Side-chain swaps in a minibinder against a YCII-related domain-containing protein

The target is an archaeal YCII-related domain-containing protein, with this sequence: MVKKLYFFCIIKPYRQDFITNPNIEENKIMSDHFNYLKGLLKQKKLYLAGPTLIPEDPTGIIILEAETEEEATKLLNEDPSIKSGMQKIVEFRPIRLSLTRNS

The starting minibinder has 85 residues: SNMPPEKRRELERILREMRKIIEEYERDGRKDPKLRKILKKKMRKYLRKARKIIKENNVKPSEELLRLLQRFFRLLLEAIEAENQ

Folding the sequences together gives this model.
Amino acid sequence: MVKKLYFFCIIKPYRQDFITNPNIEENKIMSDHFNYLKGLLKQKKLYLAGPTLIPEDPTGIIILEAETEEEATKLLNEDPSIKSGMQKIVEFRPIRLSLTRNS
Amino acid sequence: SNMPPEKRRELERILREMRKIIEEYERDGRKDPKLRKILKKKMRKYLRKARKIIKENNVKPSEELLRLLQRFFRLLLEAIEAENQ
């Protein structure tokens, strides 16, 4: 039986204007980040991801699905935006999916 | 608000343009990638302009202003995501 664990993650850009005034390298990294997360979604390693809607505090919400905390940590740190330092991890914690639309 | 009258008028003009951009995006921008890219650039421009005036003049935004800024940001994020698909 494959054991599934879930991890709540919050990431933030290293600077506030990243979304509204990105440079060329930042746009490239955000494209790579988006493609990385799409890949995790296809592998069933990403449960959900989305930005919050507060312009003054750009924030990414990520829920990872993994067999171990070590796997989840590696998946998060392999994100191009994290690896490059253009985004930073501000929360990482295990969670239970107690109530979901399909539960 | 303690904002100088000329800055208040400038902000109001910017907010009117932002509302026009929202309408155009919701009407046409979602289904036209060329227009969506143009509107994305405008959304970045006007959001920066509005935030600058608010910060430089220590404006405490009304609930209406906060909702407009949040709606505008939501559409900007939507446009960015569509471009990466």

Every structure and binding outcome described here comes from computation rather than experiment.

Leu77Asn, in the binder's third helix, appears to impair predicted binding severely. Leu77 rests against target Pro51, whereas the asparagine variant cannot be placed on the target with confidence. A small polar amide is probably a poor partner for the nonpolar proline ring. The starting sequence remains the working design, the one from which variants are made and against which they are judged.

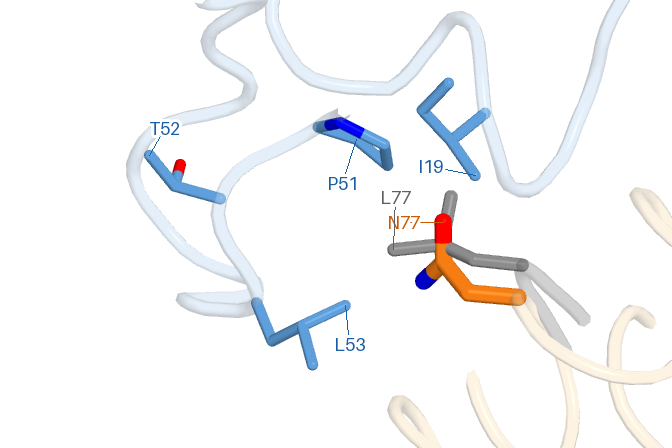
Leu77Asn beside target Ile19, Pro51, Thr52 and Leu53, with the old side chain gray, the new one orange and target residues blue. Here and below, any dashes link polar atoms that lie close in one sampled model; the description keeps to bonds found in a majority of the models.

On the matter of Arg51Leu, in the binder's second helix, predicted binding improves. The arginine only grazes target Gln16, Asp17, Thr20, Pro55 and Glu56. Leucine settles against Pro55, and binder Leu47 now reaches that proline too. The gain plausibly comes from trading a loosely held charge for nonpolar packing around the ring. Leu51 joins the working design.

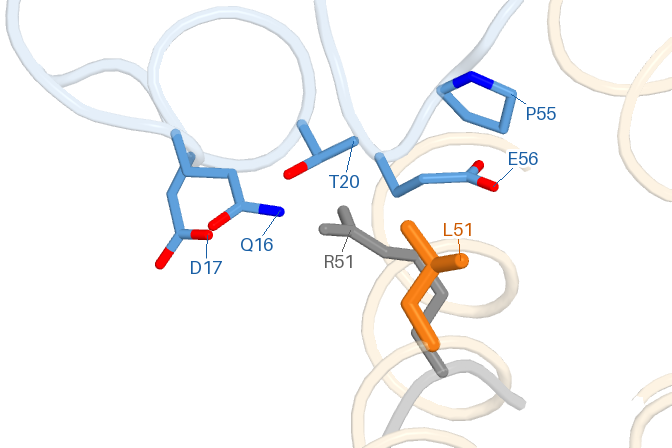
Arg51Leu beside target Gln16, Asp17, Thr20, Pro55 and Glu56.

For Ile80Pro, in the third helix, the computed binding verdict is strongly unfavorable. Ile80 merely brushes target Ile19, yet the variant has no reliable bound arrangement. Proline lacks the backbone amide hydrogen that a helix relies on, so distortion of the helix is a likelier cause than loss of so slight a contact.

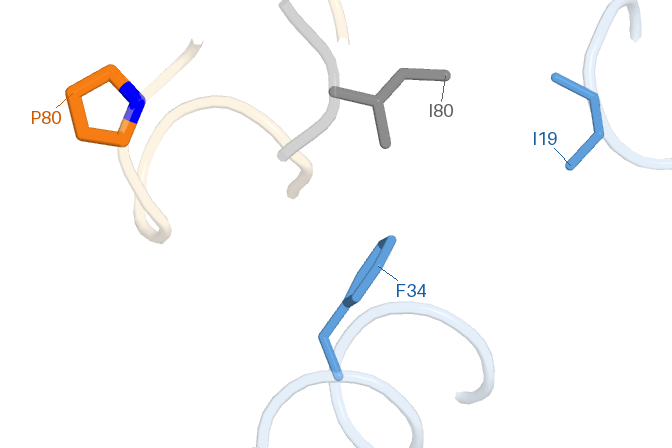
Ile80Pro laid onto the earlier design's pose, near target Ile19 and Phe34.

Carrying Leu51Val, the binder is predicted to bind less well than the working design. Leucine lies against target Pro55, while valine gives up that packing and only skims Glu56. Farther away, binder Asn84 loses its backbone hydrogen bond to target Lys38. Valine is nonpolar too, but seems too short to reach the proline.

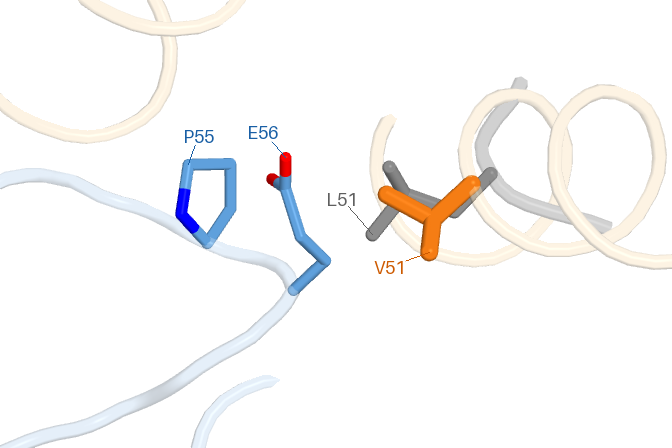
Leu51Val beside target Pro55 and Glu56.

The Leu77Tyr variant shows reduced predicted binding. Tyrosine keeps the leucine's contact with target Pro51 and adds one with Ile19, so touching more of the target does not guarantee a better design. Its bulky ring and polar hydroxyl may fit this nonpolar site less comfortably.

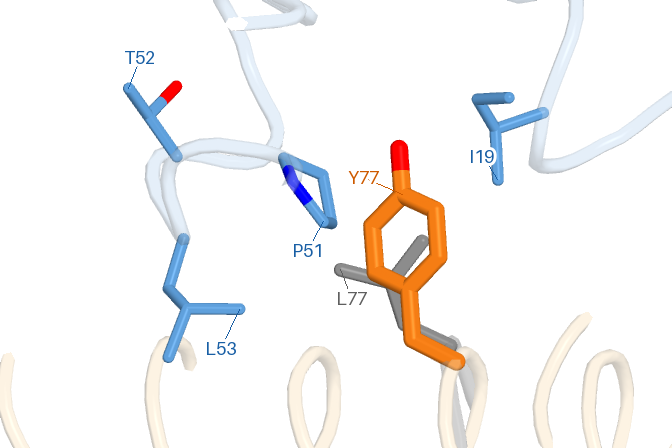
Leu77Tyr beside target Ile19, Pro51, Thr52 and Leu53.

Gln70Arg, in the third helix, seems to leave modelled affinity about intact. Glutamine leans on target Leu53, whereas arginine makes only glancing contact with Leu53, Ile54 and Pro55, and binder Glu81 stops packing against target Phe34. These losses apparently cost little, but with no clear gain the working design keeps Gln70.

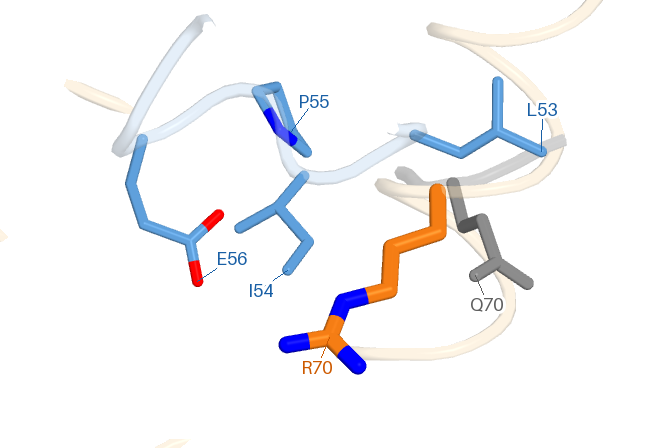
Gln70Arg beside target Leu53, Ile54, Pro55 and Glu56.

Phe73Leu, also in the third helix, appears to impair predicted binding. The phenylalanine spans target Ile19 and the loop residues Leu53, Ile54 and Pro55. Leucine retains only Leu53 and Pro55, and the backbone hydrogen bond from binder Asn84 to target Lys38 disappears. The broad aromatic ring probably covers this hydrophobic patch more fully than a smaller, branched side chain can.

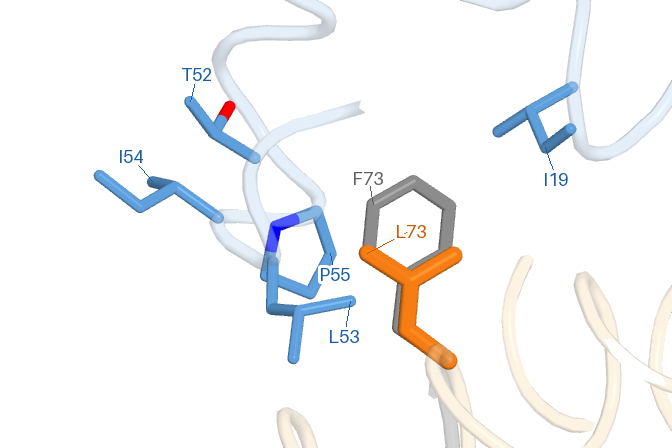
Phe73Leu beside target Ile19, Thr52, Leu53, Ile54 and Pro55.

With Leu47Tyr, in the second helix, predicted binding suffers greatly. Leucine bridges target Thr20 and Pro55, but tyrosine holds only Thr20, which binder Phe73 and Leu76 now also touch. This pattern suggests that the larger ring shifts how the binder sits, at the expense of the bridge between two stretches of the target.

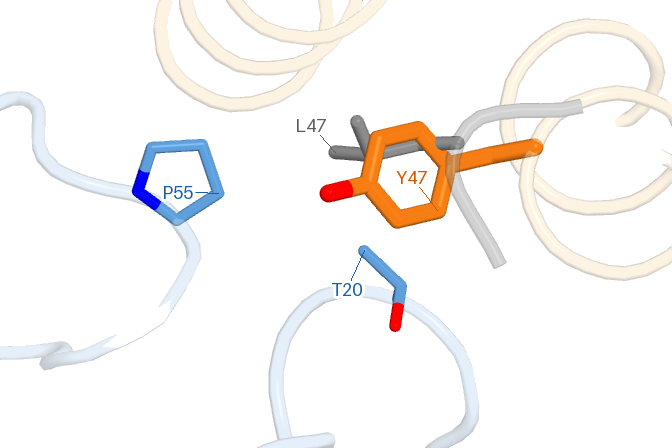
Leu47Tyr beside target Thr20 and Pro55.

For Arg48Tyr, the computed binding verdict is unfavorable. From the second helix, Arg48 forms a hydrogen bond to the backbone of target Thr20 and lies against Asn21. Tyrosine touches Asp17, Thr20 and Asn21 but makes no such bond, and the added packing apparently fails to compensate.

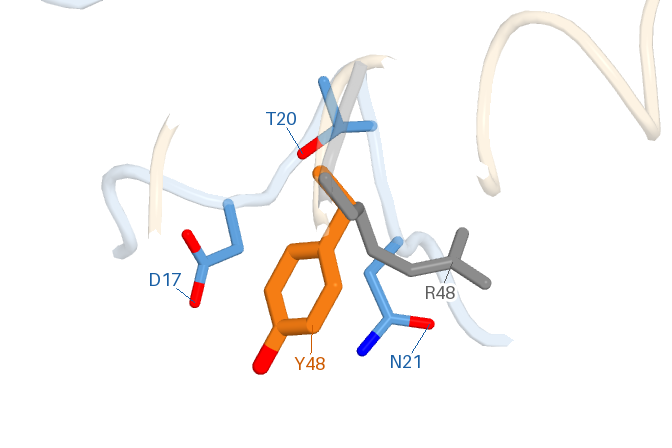
Arg48Tyr beside target Asp17, Thr20 and Asn21.

Carrying Arg44Met, one turn earlier in the same helix, the binder is weaker in predicted binding than the working design. Methionine preserves the arginine's packing against target Thr20 and Pro22 but cannot donate its hydrogen bond to the backbone of Ile19. Because the packing partners stay the same, the missing bond is the likeliest explanation.

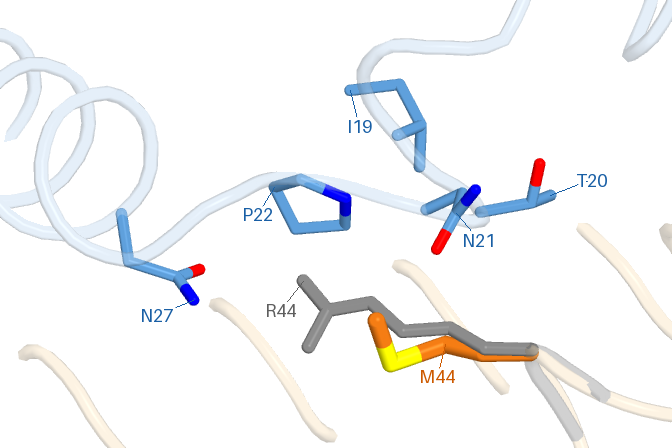
Arg44Met beside target Ile19, Thr20, Asn21, Pro22 and Asn27.

The Arg44Tyr variant shows sharply reduced predicted binding. Where arginine bonds to the target's Ile19 backbone and rests on Thr20 and Pro22, tyrosine yields no trustworthy model of the complex. Its hydroxyl can donate a hydrogen bond, but the rigid ring may be unable to bring that group into position.

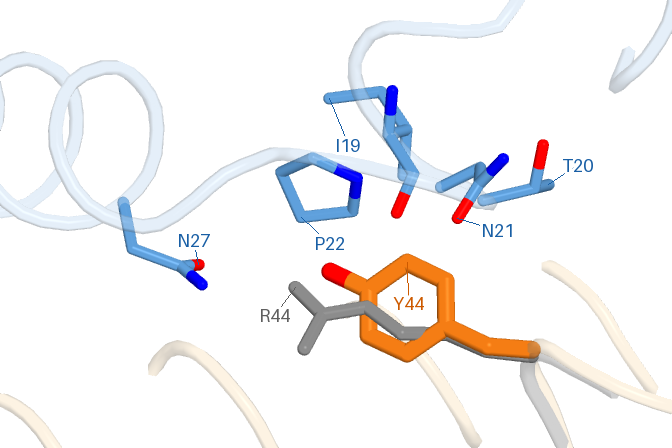
Arg44Tyr laid onto the earlier design's pose, near target Ile19, Thr20 and Pro22.

Arg44Gln seems to enhance modelled affinity. Glutamine keeps the hydrogen bond to the backbone of target Ile19 and the packing against Thr20, while letting go of Pro22. Read alongside methionine and tyrosine, this suggests that the position needs a flexible hydrogen-bond donor and can do without a positive charge. The contacts do not show why glutamine surpasses arginine. Gln44 joins Leu51 in the working design.

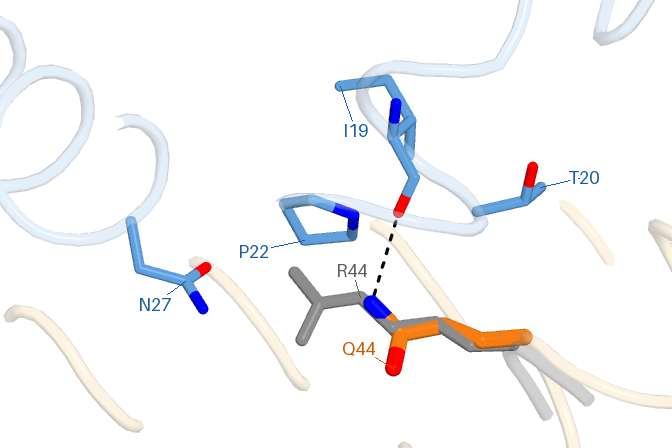
Arg44Gln beside target Ile19, Thr20, Pro22 and Asn27.

Leu77Met appears to impair predicted binding. Both side chains sit against target Pro51, so the contacts leave the difference unexplained. Since asparagine and tyrosine also fall short here, the site may prefer the particular compact, branched shape of leucine as well as its nonpolar character.

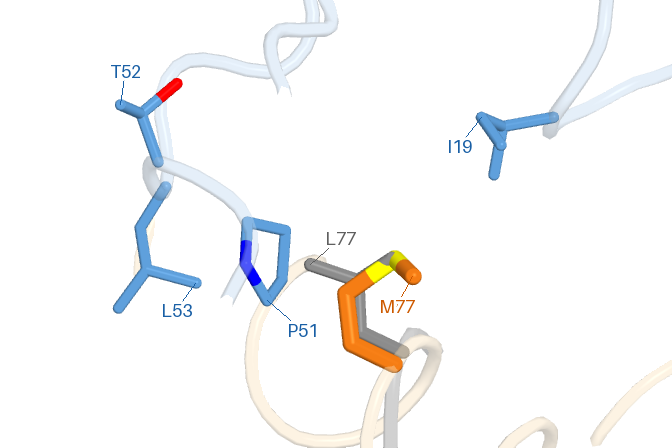
Leu77Met beside target Ile19, Pro51, Thr52 and Leu53.

On the matter of Glu81Arg, late in the third helix, predicted binding suffers. In the current working design the glutamate only brushes target Phe34 and Pro51, while arginine packs against Phe34. That closer contact does not account for the decline, although the reversal of charge may play a part.

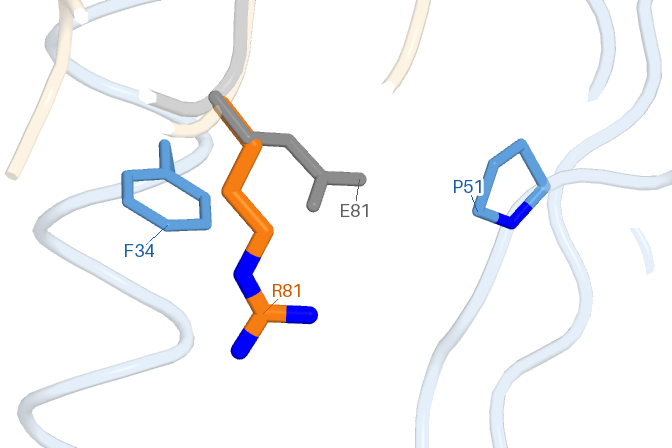
Glu81Arg beside target Phe34 and Pro51.

For Arg48Tyr, now made with binder Gln44 in place, the computed binding verdict is strongly unfavorable. Arginine here bonds to the backbone of target Thr20 and lies along Thr20 and Asn21, whereas the tyrosine variant finds no dependable placement. The swap loses in both backgrounds, which supports the inference that this hydrogen bond helps anchor the binder.

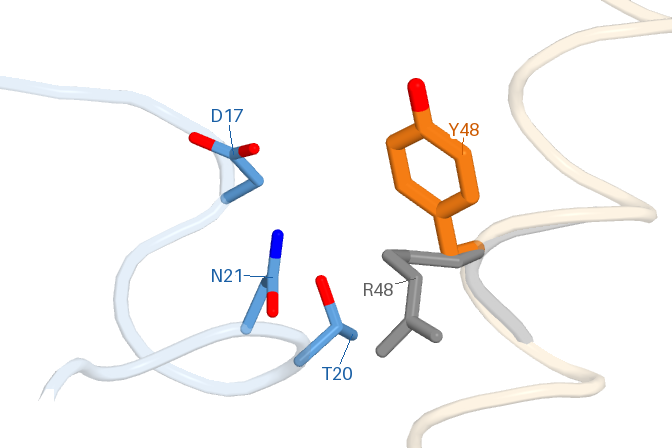
Arg48Tyr laid onto the earlier design's pose, near target Asp17, Thr20 and Asn21.

Carrying Leu66Arg, early in the third helix, the binder improves on the working design in predicted binding. Neither residue makes lasting contact with the target, so the interface offers no direct explanation. A charged side chain might suit the binder's own surface better here, but that is conjecture. Arg66 is carried forward with Gln44 and Leu51.

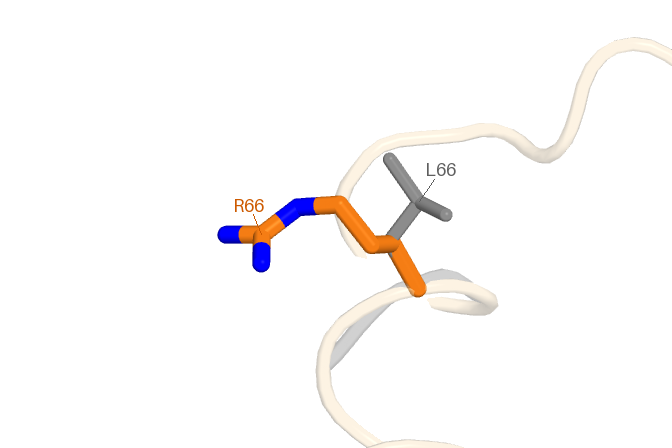
Leu66Arg, with no target residue close enough to be drawn.

The Asn84Leu variant, altered at the end of the third helix, shows essentially unchanged predicted binding. Leucine keeps the asparagine's packing against target Ser31 and Phe34, but the hydrogen bond to Ser31 and the backbone bond to Lys38 are lost. Binder Gln85 gains contact with Phe34, so nonpolar packing may offset the missing bonds. The working design retains Asn84.

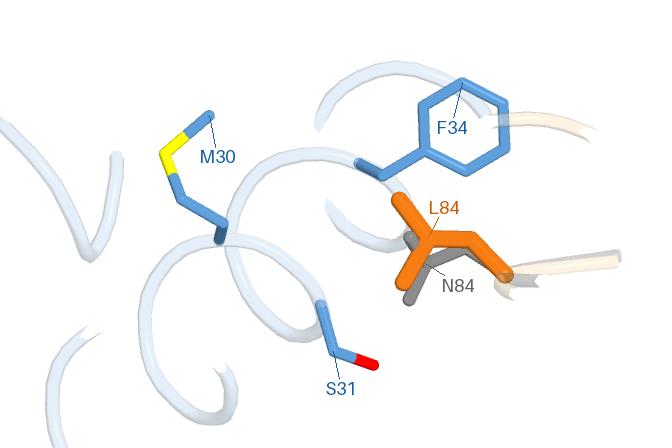
Asn84Leu beside target Met30, Ser31 and Phe34.

Gln70Leu seems to diminish modelled affinity greatly. Leucine meets target Leu53 as glutamine does, but binder Leu47 loses its hold on target Pro55. Given that arginine is tolerated, position 70 may prefer a long polar side chain despite its hydrophobic neighbor, though the contacts do not fully explain so large a drop.

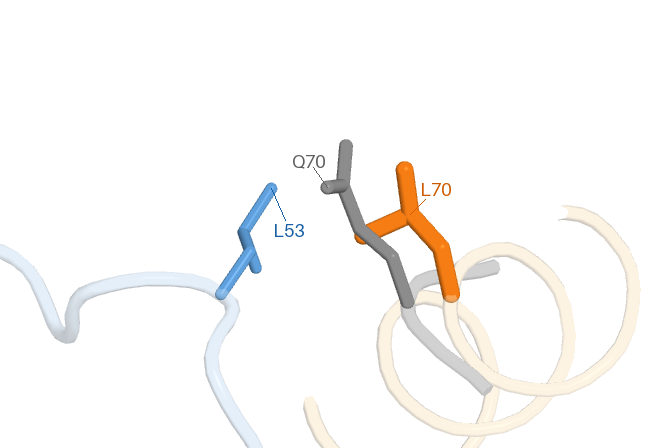
Gln70Leu beside target Leu53.

Phe73Leu, repeated in the working design that now includes Gln44 and Arg66, appears to impair predicted binding severely. This time both side chains touch target Leu53, Ile54 and Pro55, and binder Leu76 gains contact with target Ile19. No lost partner explains the result, but both tests of this swap fit the idea that the aromatic ring covers the loop more closely.

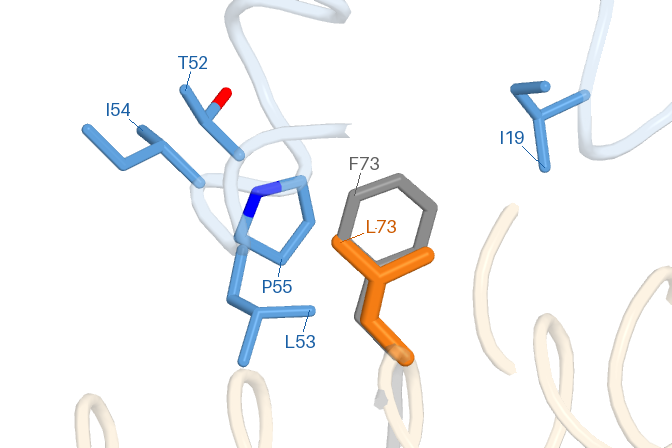
Phe73Leu in the later background, beside target Ile19, Thr52, Leu53, Ile54 and Pro55.

The best design overall is Arg44Gln+Arg51Leu+Leu66Arg, which has a confidently modelled interface and is predicted to bind far better than the starting sequence.

Its sequence is: SNMPPEKRRELERILREMRKIIEEYERDGRKDPKLRKILKKKMQKYLRKALKIIKENNVKPSEELRRLLQRFFRLLLEAIEAENQ

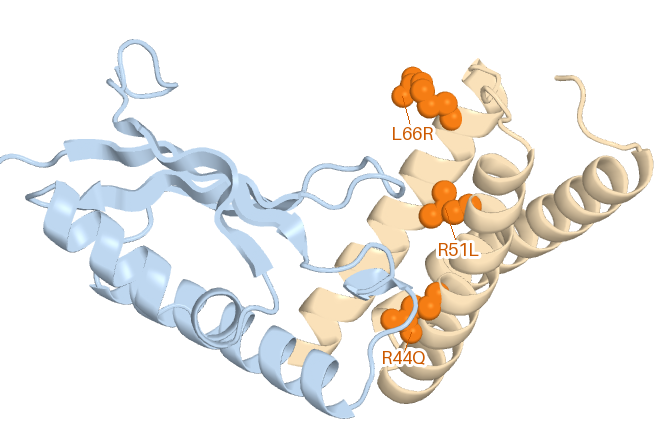
The whole final complex, with the target pale blue, the binder pale orange and the side chains changed by Arg44Gln+Arg51Leu+Leu66Arg as orange spheres.

The predictions favor a binder that combines hydrogen bonds to the target's backbone with closely fitted nonpolar packing. On the binder's second helix, this means flexible donors at positions 44 and 48, with glutamine bonding to target Ile19 and arginine to target Thr20. Leucines at 47 and 51 then meet target Pro55. On the third helix, Phe73 covers the target loop from Leu53 to Pro55, Leu77 rests on target Pro51, and Gln70 and Arg74 lie against target Leu53.

Toward the end of that helix, binder Ile80, Glu81 and Asn84 gather around target Phe34, and Asn84 also bonds to target Ser31 and Lys38. The predictions allow some latitude, accepting leucine at 84 and arginine at 70, and they prefer arginine to leucine at 66, outside the direct contacts.

They disfavor tyrosine at binder positions 44, 47, 48 and 77, loss of the donor at 44, and smaller side chains such as valine at 51 or leucine at 73. They also count against asparagine or methionine at 77, leucine at 70, proline at 80 and arginine at 51 or 81. Against this target, expected binding seems to depend more on side-chain shape and well-placed donors than on added bulk or hydrophobicity.